# Fitting a Minibinder to a DUF3219 Domain-Containing Protein

The target surface covered by this binder had two parts: the edge of a beta strand, offering backbone hydrogen bonds, and a neighboring helix, offering aromatic and small nonpolar side chains. It belonged to a DUF3219 domain-containing protein from Bacillales, and the binder was a miniprotein of 63 residues.

Target sequence: MATHIYLDNTPIQVVQYKQESVDGLQKVSIDFEVTSEMYHDTAVLLYQGAFHVRVPEDDIAFYGTIVRYSTSLTNLYEQNQTALYSLELKEGDPNEA

Starting binder: SFNNFSSDEIDLFELQQLVRRLKKQGFSKEEIIKEVKEEFGDYDDEILEEYTEHFLYILEKFQ

At the start, the binder's short strand and first helix met the target strand around Tyr69 and Thr71, while its third helix lay along the target helix from Tyr39 to Tyr47. Each trial made one or more substitutions in the baseline, the best design up to that point. All structures and binding outcomes here came from computation, and none was measured in an experiment.

## Along the target strand

Trial 1 changed the binder's phenylalanine 13 to methionine. Phe13, in the first helix, had rested against target Ile66, Val67, Arg68 and Tyr69, with a backbone hydrogen bond to Tyr69. The substitution was computed to be strongly unfavorable. No reliable bound arrangement emerged, which suggested that a flexible nonpolar chain could not stand in for the flat ring.

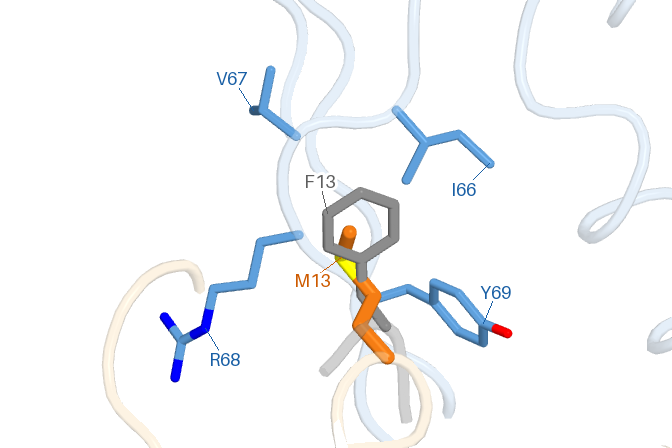
Binder phenylalanine 13 (gray) to methionine (orange), with target Ile66, Val67, Arg68 and Tyr69 in blue. Only one of the repeated predictions is pictured each time, with dashes for its possible hydrogen bonds; some don't hold up in repeat predictions, and the text doesn't count them.

Trial 2 took the same strand-covering binder residue, phenylalanine 13, to valine. This too was computed to be highly unfavorable, and the binder could not be placed with confidence. Valine was probably too short to cover that stretch.

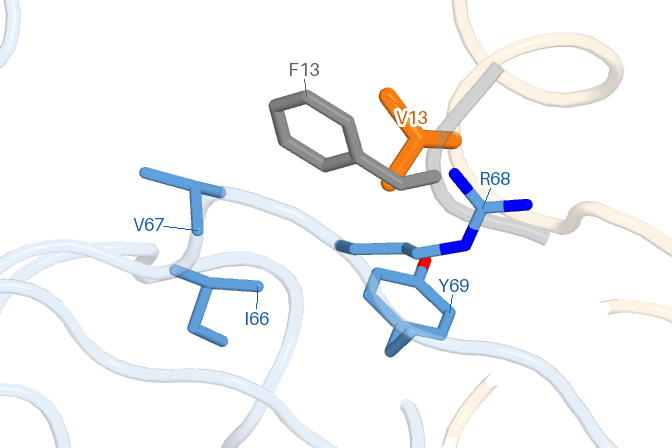
Binder phenylalanine 13 to valine, beside target Ile66 through Tyr69.

Trial 3 changed binder phenylalanine 13 to lysine, replacing the ring that lay against target Ile66 through Tyr69. The computed effect was very unfavorable. The complex was too uncertain to read contacts from, though a positive charge might have been unwelcome near target Arg68.

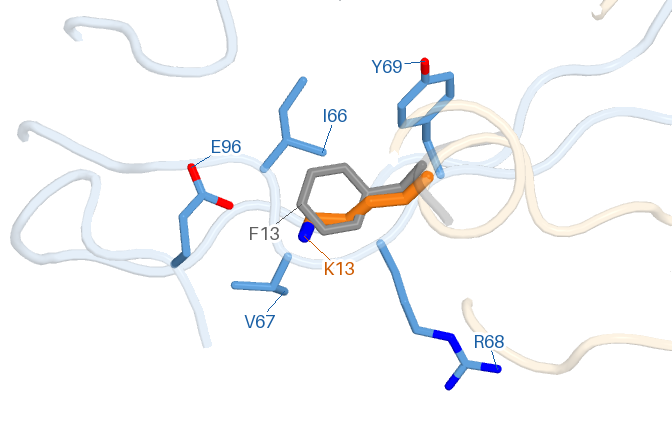
Binder phenylalanine 13 to lysine, with target Ile66 through Tyr69 and Glu96.

Trial 4 combined two binder substitutions, phenylalanine 2 to isoleucine and phenylalanine 13 to methionine. While Phe13 covered the strand, Phe2 had reached from a loop to target Gln16, Tyr17, Lys18, Ser29 and Ile30. The pair was computed to be strongly unfavorable and gave no dependable pose. Methionine had done the same alone, so isoleucine evidently offered no rescue.

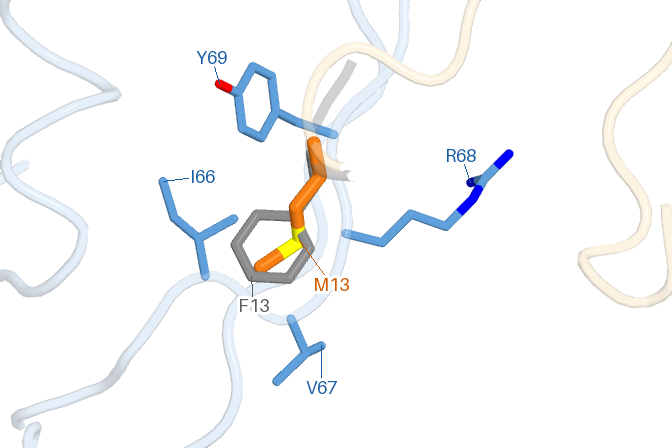
Binder phenylalanine 13 to methionine, near target Ile66 through Tyr69.

## The binder's helices

Trial 5 changed isoleucine 58 to leucine in the binder's third helix, where it had touched target Ala43, Val44 and Tyr47. This was computed to be favorable and became the baseline. Leu58 kept the contacts with target Ala43 and Tyr47. Elsewhere, binder Ile47 reached target Asn75, and binder Glu50 exchanged its hydrogen bond to target Tyr39 for a backbone hydrogen bond to Tyr77. Binder Glu46 no longer sat near the like charge of target Glu78, and binder Tyr57 left target His40. Moving the side chain's branch away from the backbone may have let the helix settle more comfortably.

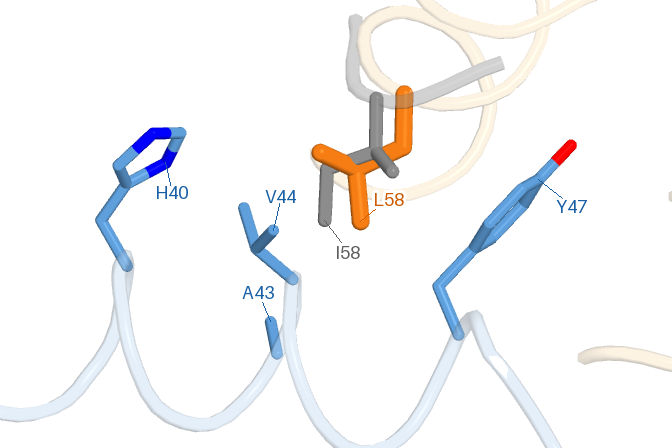
Binder isoleucine 58 to leucine, among target His40, Ala43, Val44 and Tyr47.

Trial 6 changed glutamine 17 to leucine in the binder's first helix, at a position without persistent target contact. It was computed to be strongly unfavorable. Leucine made no lasting contact either, while binder Gln16 gained contact with target Tyr47 and binder Phe55 lost it. These shifts did not explain so large an effect.

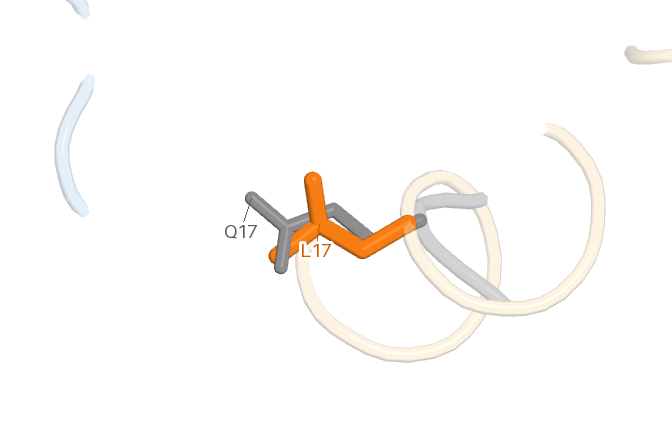
Binder glutamine 17 to leucine, with no target residue near enough to draw.

Trial 7 changed the binder's tyrosine 43 to isoleucine and phenylalanine 62 to isoleucine. Tyr43, in a loop, had leaned on target Leu73, and Phe62, in the third helix, on target Val44 and Tyr47. Together they were computed to be unfavorable. Both isoleucines kept those partners, and binder Ile10 and Gln16 added packing against target Thr71 and Tyr47, respectively. Broad rings may have covered the surface better, but neither substitution was tested alone.

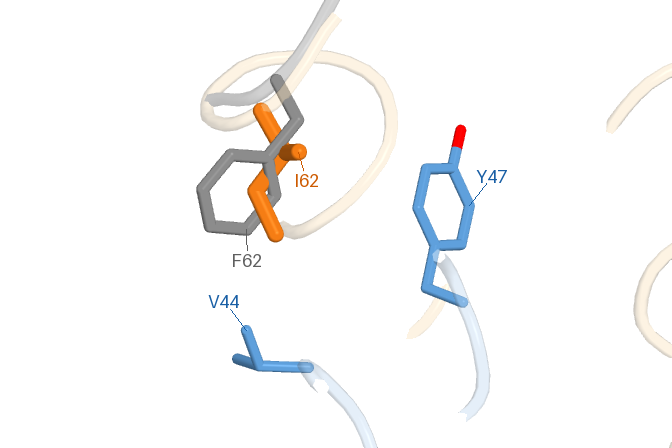
Binder phenylalanine 62 to isoleucine, beside target Val44 and Tyr47.

## The edges of the interface

Trial 8 paired glutamate 9 to phenylalanine, in the binder's strand, with glutamine 63 to aspartate at its C terminus. Glu9 had hydrogen-bonded to target Ser70, and Gln63 had only grazed target Tyr47. The computed outcome was very unfavorable. Yet Phe9 spread over target Ser70, Thr71, Ser72 and Leu84, and Asp63 touched and hydrogen-bonded to target Tyr47. Binder Asp8 also gained a backbone bond to target Leu73, while binder Ile47 lost target Asn75. The added contacts did not translate into better predicted binding, and the cause remained unclear.

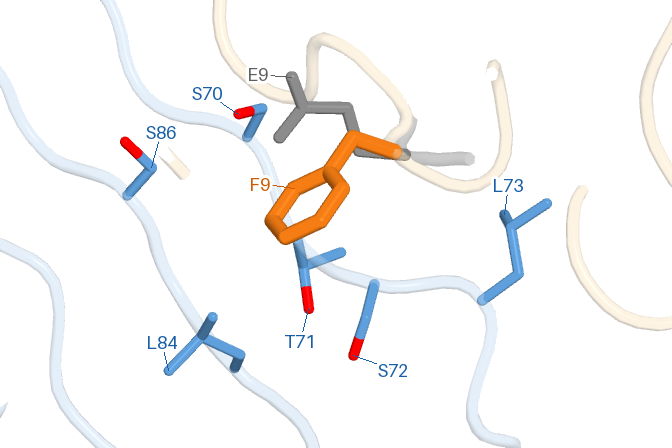
Binder glutamate 9 to phenylalanine, with target Ser70 through Leu73, Leu84 and Ser86.

Trial 9 changed binder aspartate 8 to glycine, again with glutamine 63 to aspartate. Asp8, in a loop, had brushed target Thr71, Ser72 and Leu73, as Gln63 had target Tyr47. This was computed to be unfavorable. Gly8 stayed loosely near target Ser72 and Leu73, and Asp63 again hydrogen-bonded to target Tyr47. A looser loop or the new terminal charge could have been responsible.

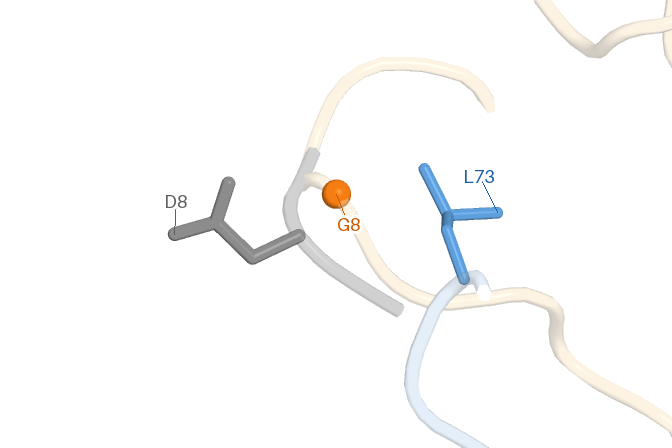
Binder aspartate 8 to glycine, near target Leu73.

Trial 10 changed leucine 59 to valine, where the binder's third helix met target Tyr47. The substitution was computed to be favorable and joined Leu58 in the baseline. Val59 still touched that tyrosine, and binder Gln16 and Arg20 now rested against it as binder Phe55 withdrew. Binder Tyr57 also regained target His40. The shorter side chain may have let the first helix close around the target's ring.

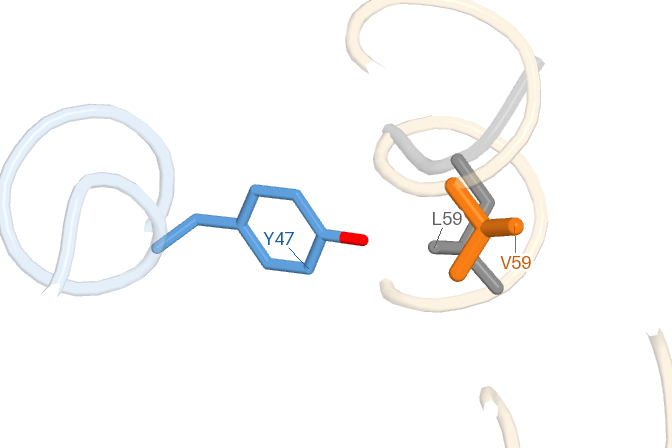
Binder leucine 59 to valine, next to target Tyr47.

## Around the target's tyrosines

Trial 11 changed the binder's glutamate 9 to histidine and phenylalanine 13 to leucine. Glu9 had touched target Ser70 and Thr71, hydrogen-bonding to the serine, and Phe13 had spanned target Ile66 through Tyr69. The pair was computed to be highly unfavorable. His9 kept only target Thr71, Leu13 kept only its packing and backbone bond with target Tyr69, and binder Arg20 lost target Tyr47. Thinner coverage of the strand was a plausible cause, to which either substitution could have contributed.

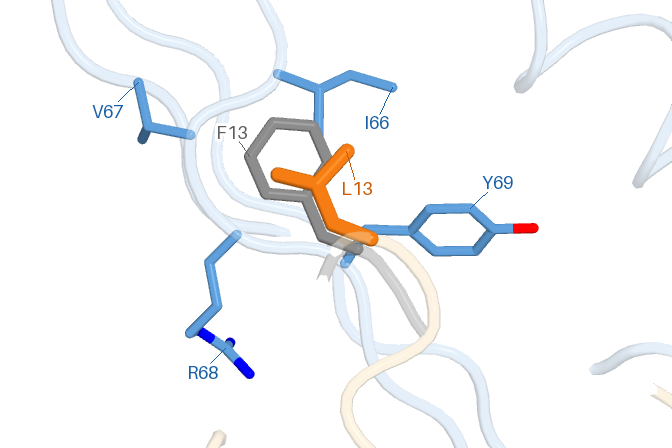
Binder phenylalanine 13 to leucine, alongside target Ile66 through Tyr69.

Trial 12 changed the binder's tyrosine 51 to phenylalanine and glutamine 63 to glycine. Tyr51, in the third helix, had contacted target Tyr39 and Thr71, whereas Gln63 had no consistent partner. This combination was computed to be favorable, and both substitutions were carried forward. Phe51 stayed on target Tyr39, and Gly63 made a backbone hydrogen bond to target Tyr47. Binder Asp8 paired its backbone with target Leu73, while binder Glu50 stopped packing against target Tyr77. Shedding a hydroxyl at the interface or freeing the terminus might have helped, but their effects were not separated.

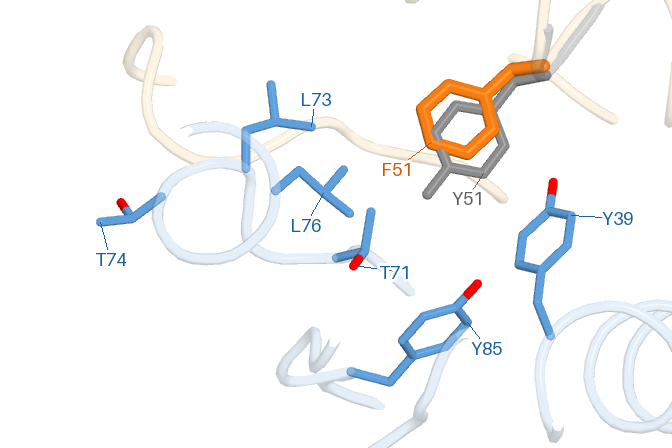
Binder tyrosine 51 to phenylalanine, with target Tyr39, Thr71, Leu73, Thr74, Leu76 and Tyr85.

Trial 13 changed leucine 12 to glycine and arginine 20 to lysine, both in the binder's first helix. Leu12 had nestled against target Tyr69, Thr71 and Tyr85, and Arg20 had lain on target Tyr47 and hydrogen-bonded to it. The result was computed to be unfavorable. Gly12 retained only the backbone bond to target Tyr69, and Lys20 touched target Tyr47 without bonding. Binder Phe51 and Gly63 lost their contacts, although binder Ile47 and Glu50 picked up target Asn75 and Tyr77, respectively. An emptied nonpolar patch and the missing hydrogen bonds were both possible causes.

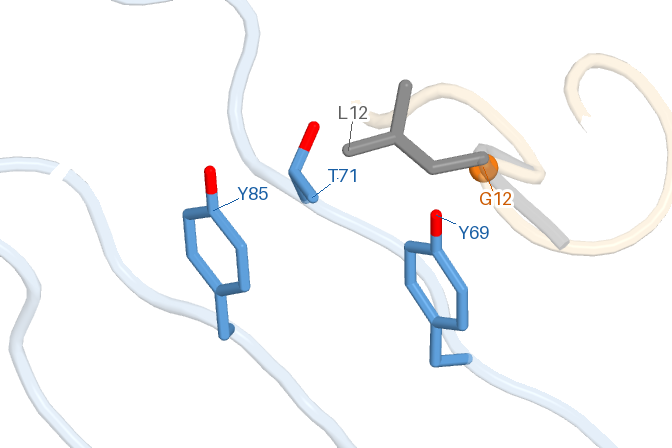
Binder leucine 12 to glycine, facing target Tyr69, Thr71 and Tyr85.

## The binder's opening loop and first helix

Trial 14 changed binder aspartate 8 to asparagine, at the loop position now bonded to the backbone of target Leu73. It was computed to be about neutral, so the baseline kept aspartate. Asn8 made the same bond, as one would expect of a contact between main chains.

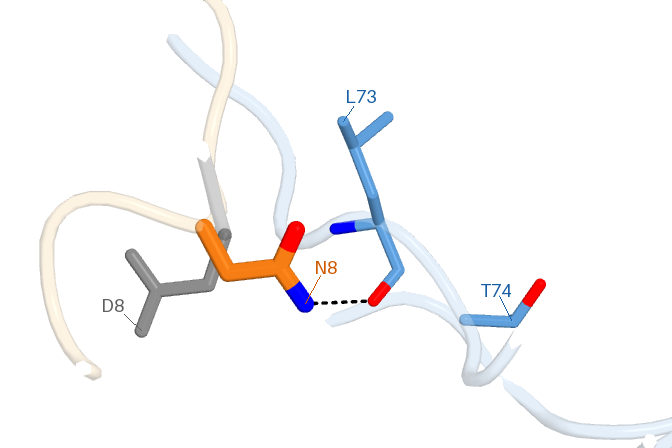
Binder aspartate 8 to asparagine, near target Leu73 and Thr74.

Trial 15 applied phenylalanine 13 to valine to the current baseline, where the binder's ring still covered target Ile66 through Tyr69. It was computed to be strongly unfavorable. This time contacts could be read: Val13 reached only target Arg68 and Tyr69 and lost the backbone bond, and binder His54 lost its hydrogen bond to target His40. Binder Asp8 gained hydrogen bonds to target Ser72 and Thr74, and binder Leu12 met target Ser70, but these apparently could not make up for the ring.

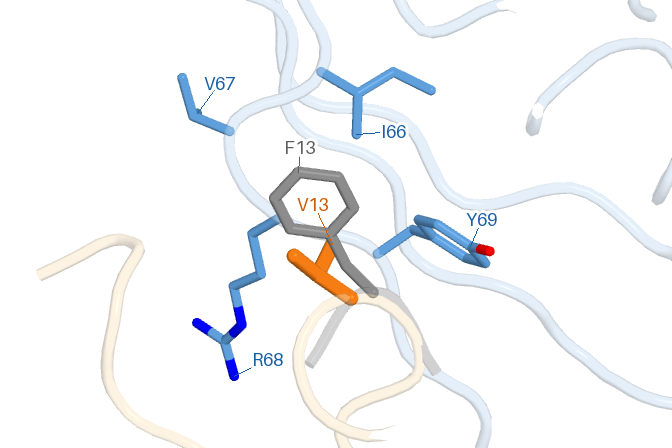
Binder phenylalanine 13 to valine, with target Ile66, Val67, Arg68 and Tyr69.

Trial 16 changed the binder's phenylalanine 5 to leucine and valine 59 to alanine. Phe5, in the opening loop, had skimmed target Ser70, and Val59 had rested on target Tyr47. The computed outcome was essentially unchanged, and neither substitution was kept. Leu5 remained marginal, and Ala59 only grazed the tyrosine, suggesting that close packing from position 59 was dispensable.

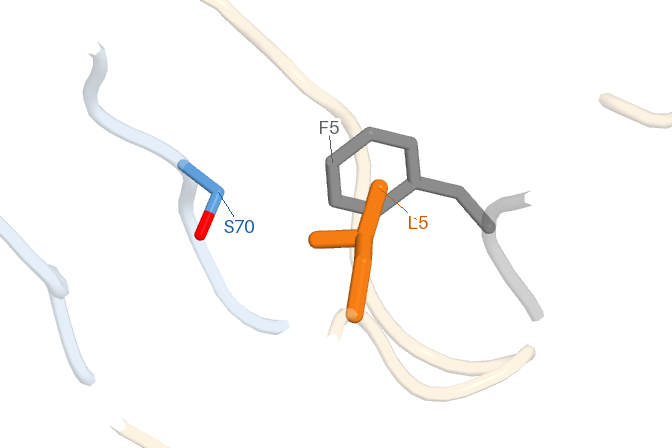
Binder phenylalanine 5 to leucine near target Ser70, with the old binder overlaid on the new pose.

## Helix and strand packing

Trial 17 changed binder leucine 58 to tryptophan. In this baseline, the leucine had sat against target Ala43, Val44 and Tyr47. The substitution was computed to be very unfavorable. Trp58 kept those partners and added target His40, but binder His54 lost its hydrogen bond to that histidine, binder Tyr57 lost contact with it, and binder Phe51 left target Tyr39. The bulky indole probably crowded its neighbors off the target helix.

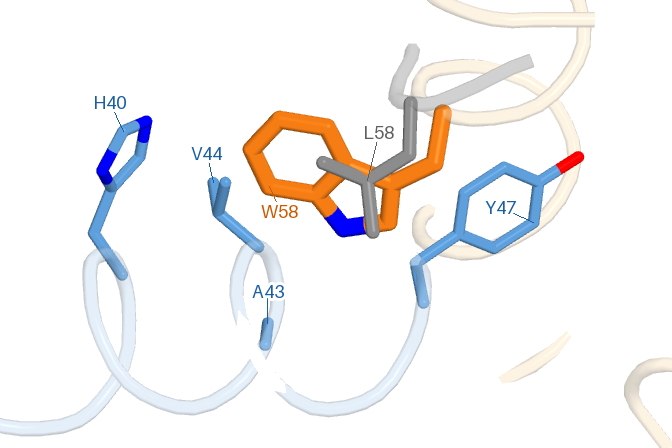
Binder leucine 58 to tryptophan, among target His40, Ala43, Val44 and Tyr47.

Trial 18 changed isoleucine 47 to arginine, early in the binder's third helix, where it had touched target Tyr77. This was computed to be unfavorable. Arg47 lay against target Asn75 instead, and likely gave up useful nonpolar contact with the aromatic ring.

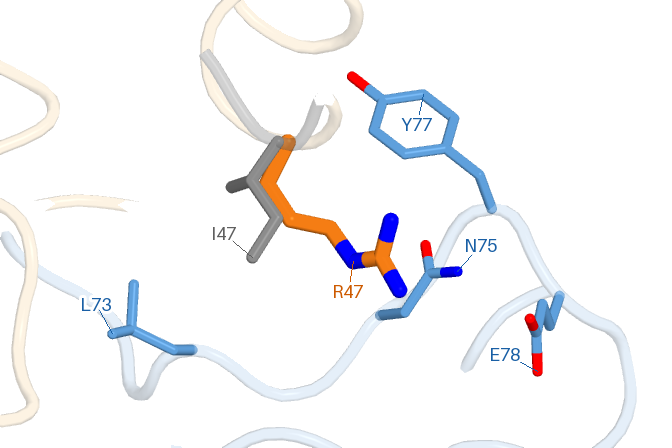
Binder isoleucine 47 to arginine, with target Leu73, Asn75, Tyr77 and Glu78.

Trial 19 changed binder phenylalanine 13 to isoleucine, at the contact with target Ile66 through Tyr69. The computed effect was strongly unfavorable. Ile13 touched that whole stretch but lost the backbone bond to target Tyr69. Hydrogen bonds from binder Gln16 to target Tyr69 and from binder His54 to target Tyr39 and His40 also vanished, while binder Leu12 and Ile47 gained target Ser70 and Leu73, respectively. Reaching the same residues was apparently insufficient without the ring's shape.

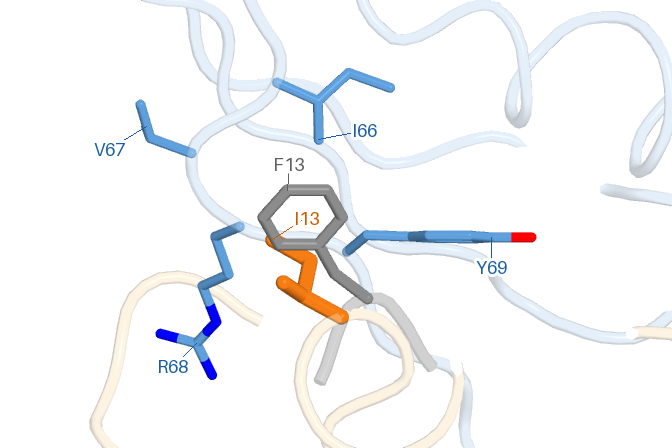
Binder phenylalanine 13 to isoleucine, beside target Ile66 through Tyr69.

## The whole interface

The best design was the baseline set in trial 12. It carried tyrosine 51 to phenylalanine, isoleucine 58 to leucine, leucine 59 to valine and glutamine 63 to glycine. It was computed to be far more favorable than the start, with a confidently predicted interface.

Final binder: SFNNFSSDEIDLFELQQLVRRLKKQGFSKEEIIKEVKEEFGDYDDEILEEFTEHFLYLVEKFG

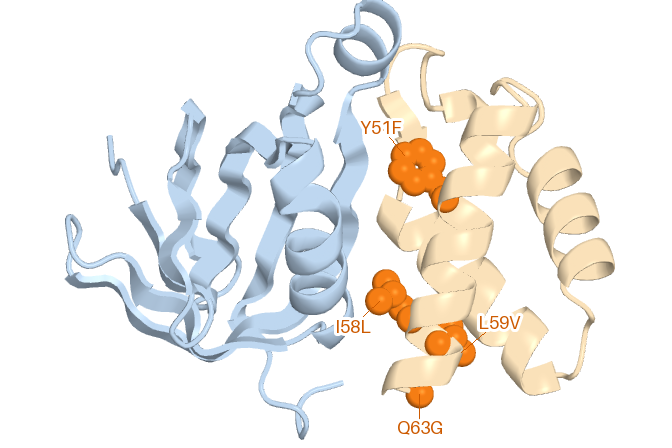
The final complex, with the target pale blue, the binder pale orange and side chains differing from the start as orange spheres.

Along the target strand, the predictions favored backbone pairing backed by nonpolar side chains. Binder Asp8 bonded to target Leu73, binder Ile10 to target Thr71, and binder Leu12 and Phe13 to target Tyr69. Binder position 13 called for phenylalanine over every aliphatic or charged replacement tried, while position 8 accepted aspartate or asparagine.

Along the target helix, they favored a medium-sized leucine at binder position 58 and a smallish side chain at 59. Binder Phe51 and His54 met target Tyr39, binder His54 and Tyr57 met target His40, and binder Gln16, Arg20, Phe62 and Gly63 helped surround target Tyr47. Nearby, nonpolar binder Ile47 suited target Tyr77. The case for binder Leu12, Arg20, Tyr43, Phe51, Phe62 and Gly63 rested on paired substitutions only.

The predictions argued against removing the binder's ring at 13, putting a bulky ring at 58, arginine at 47 or leucine at 17, and against judging any substitution by its new contacts alone.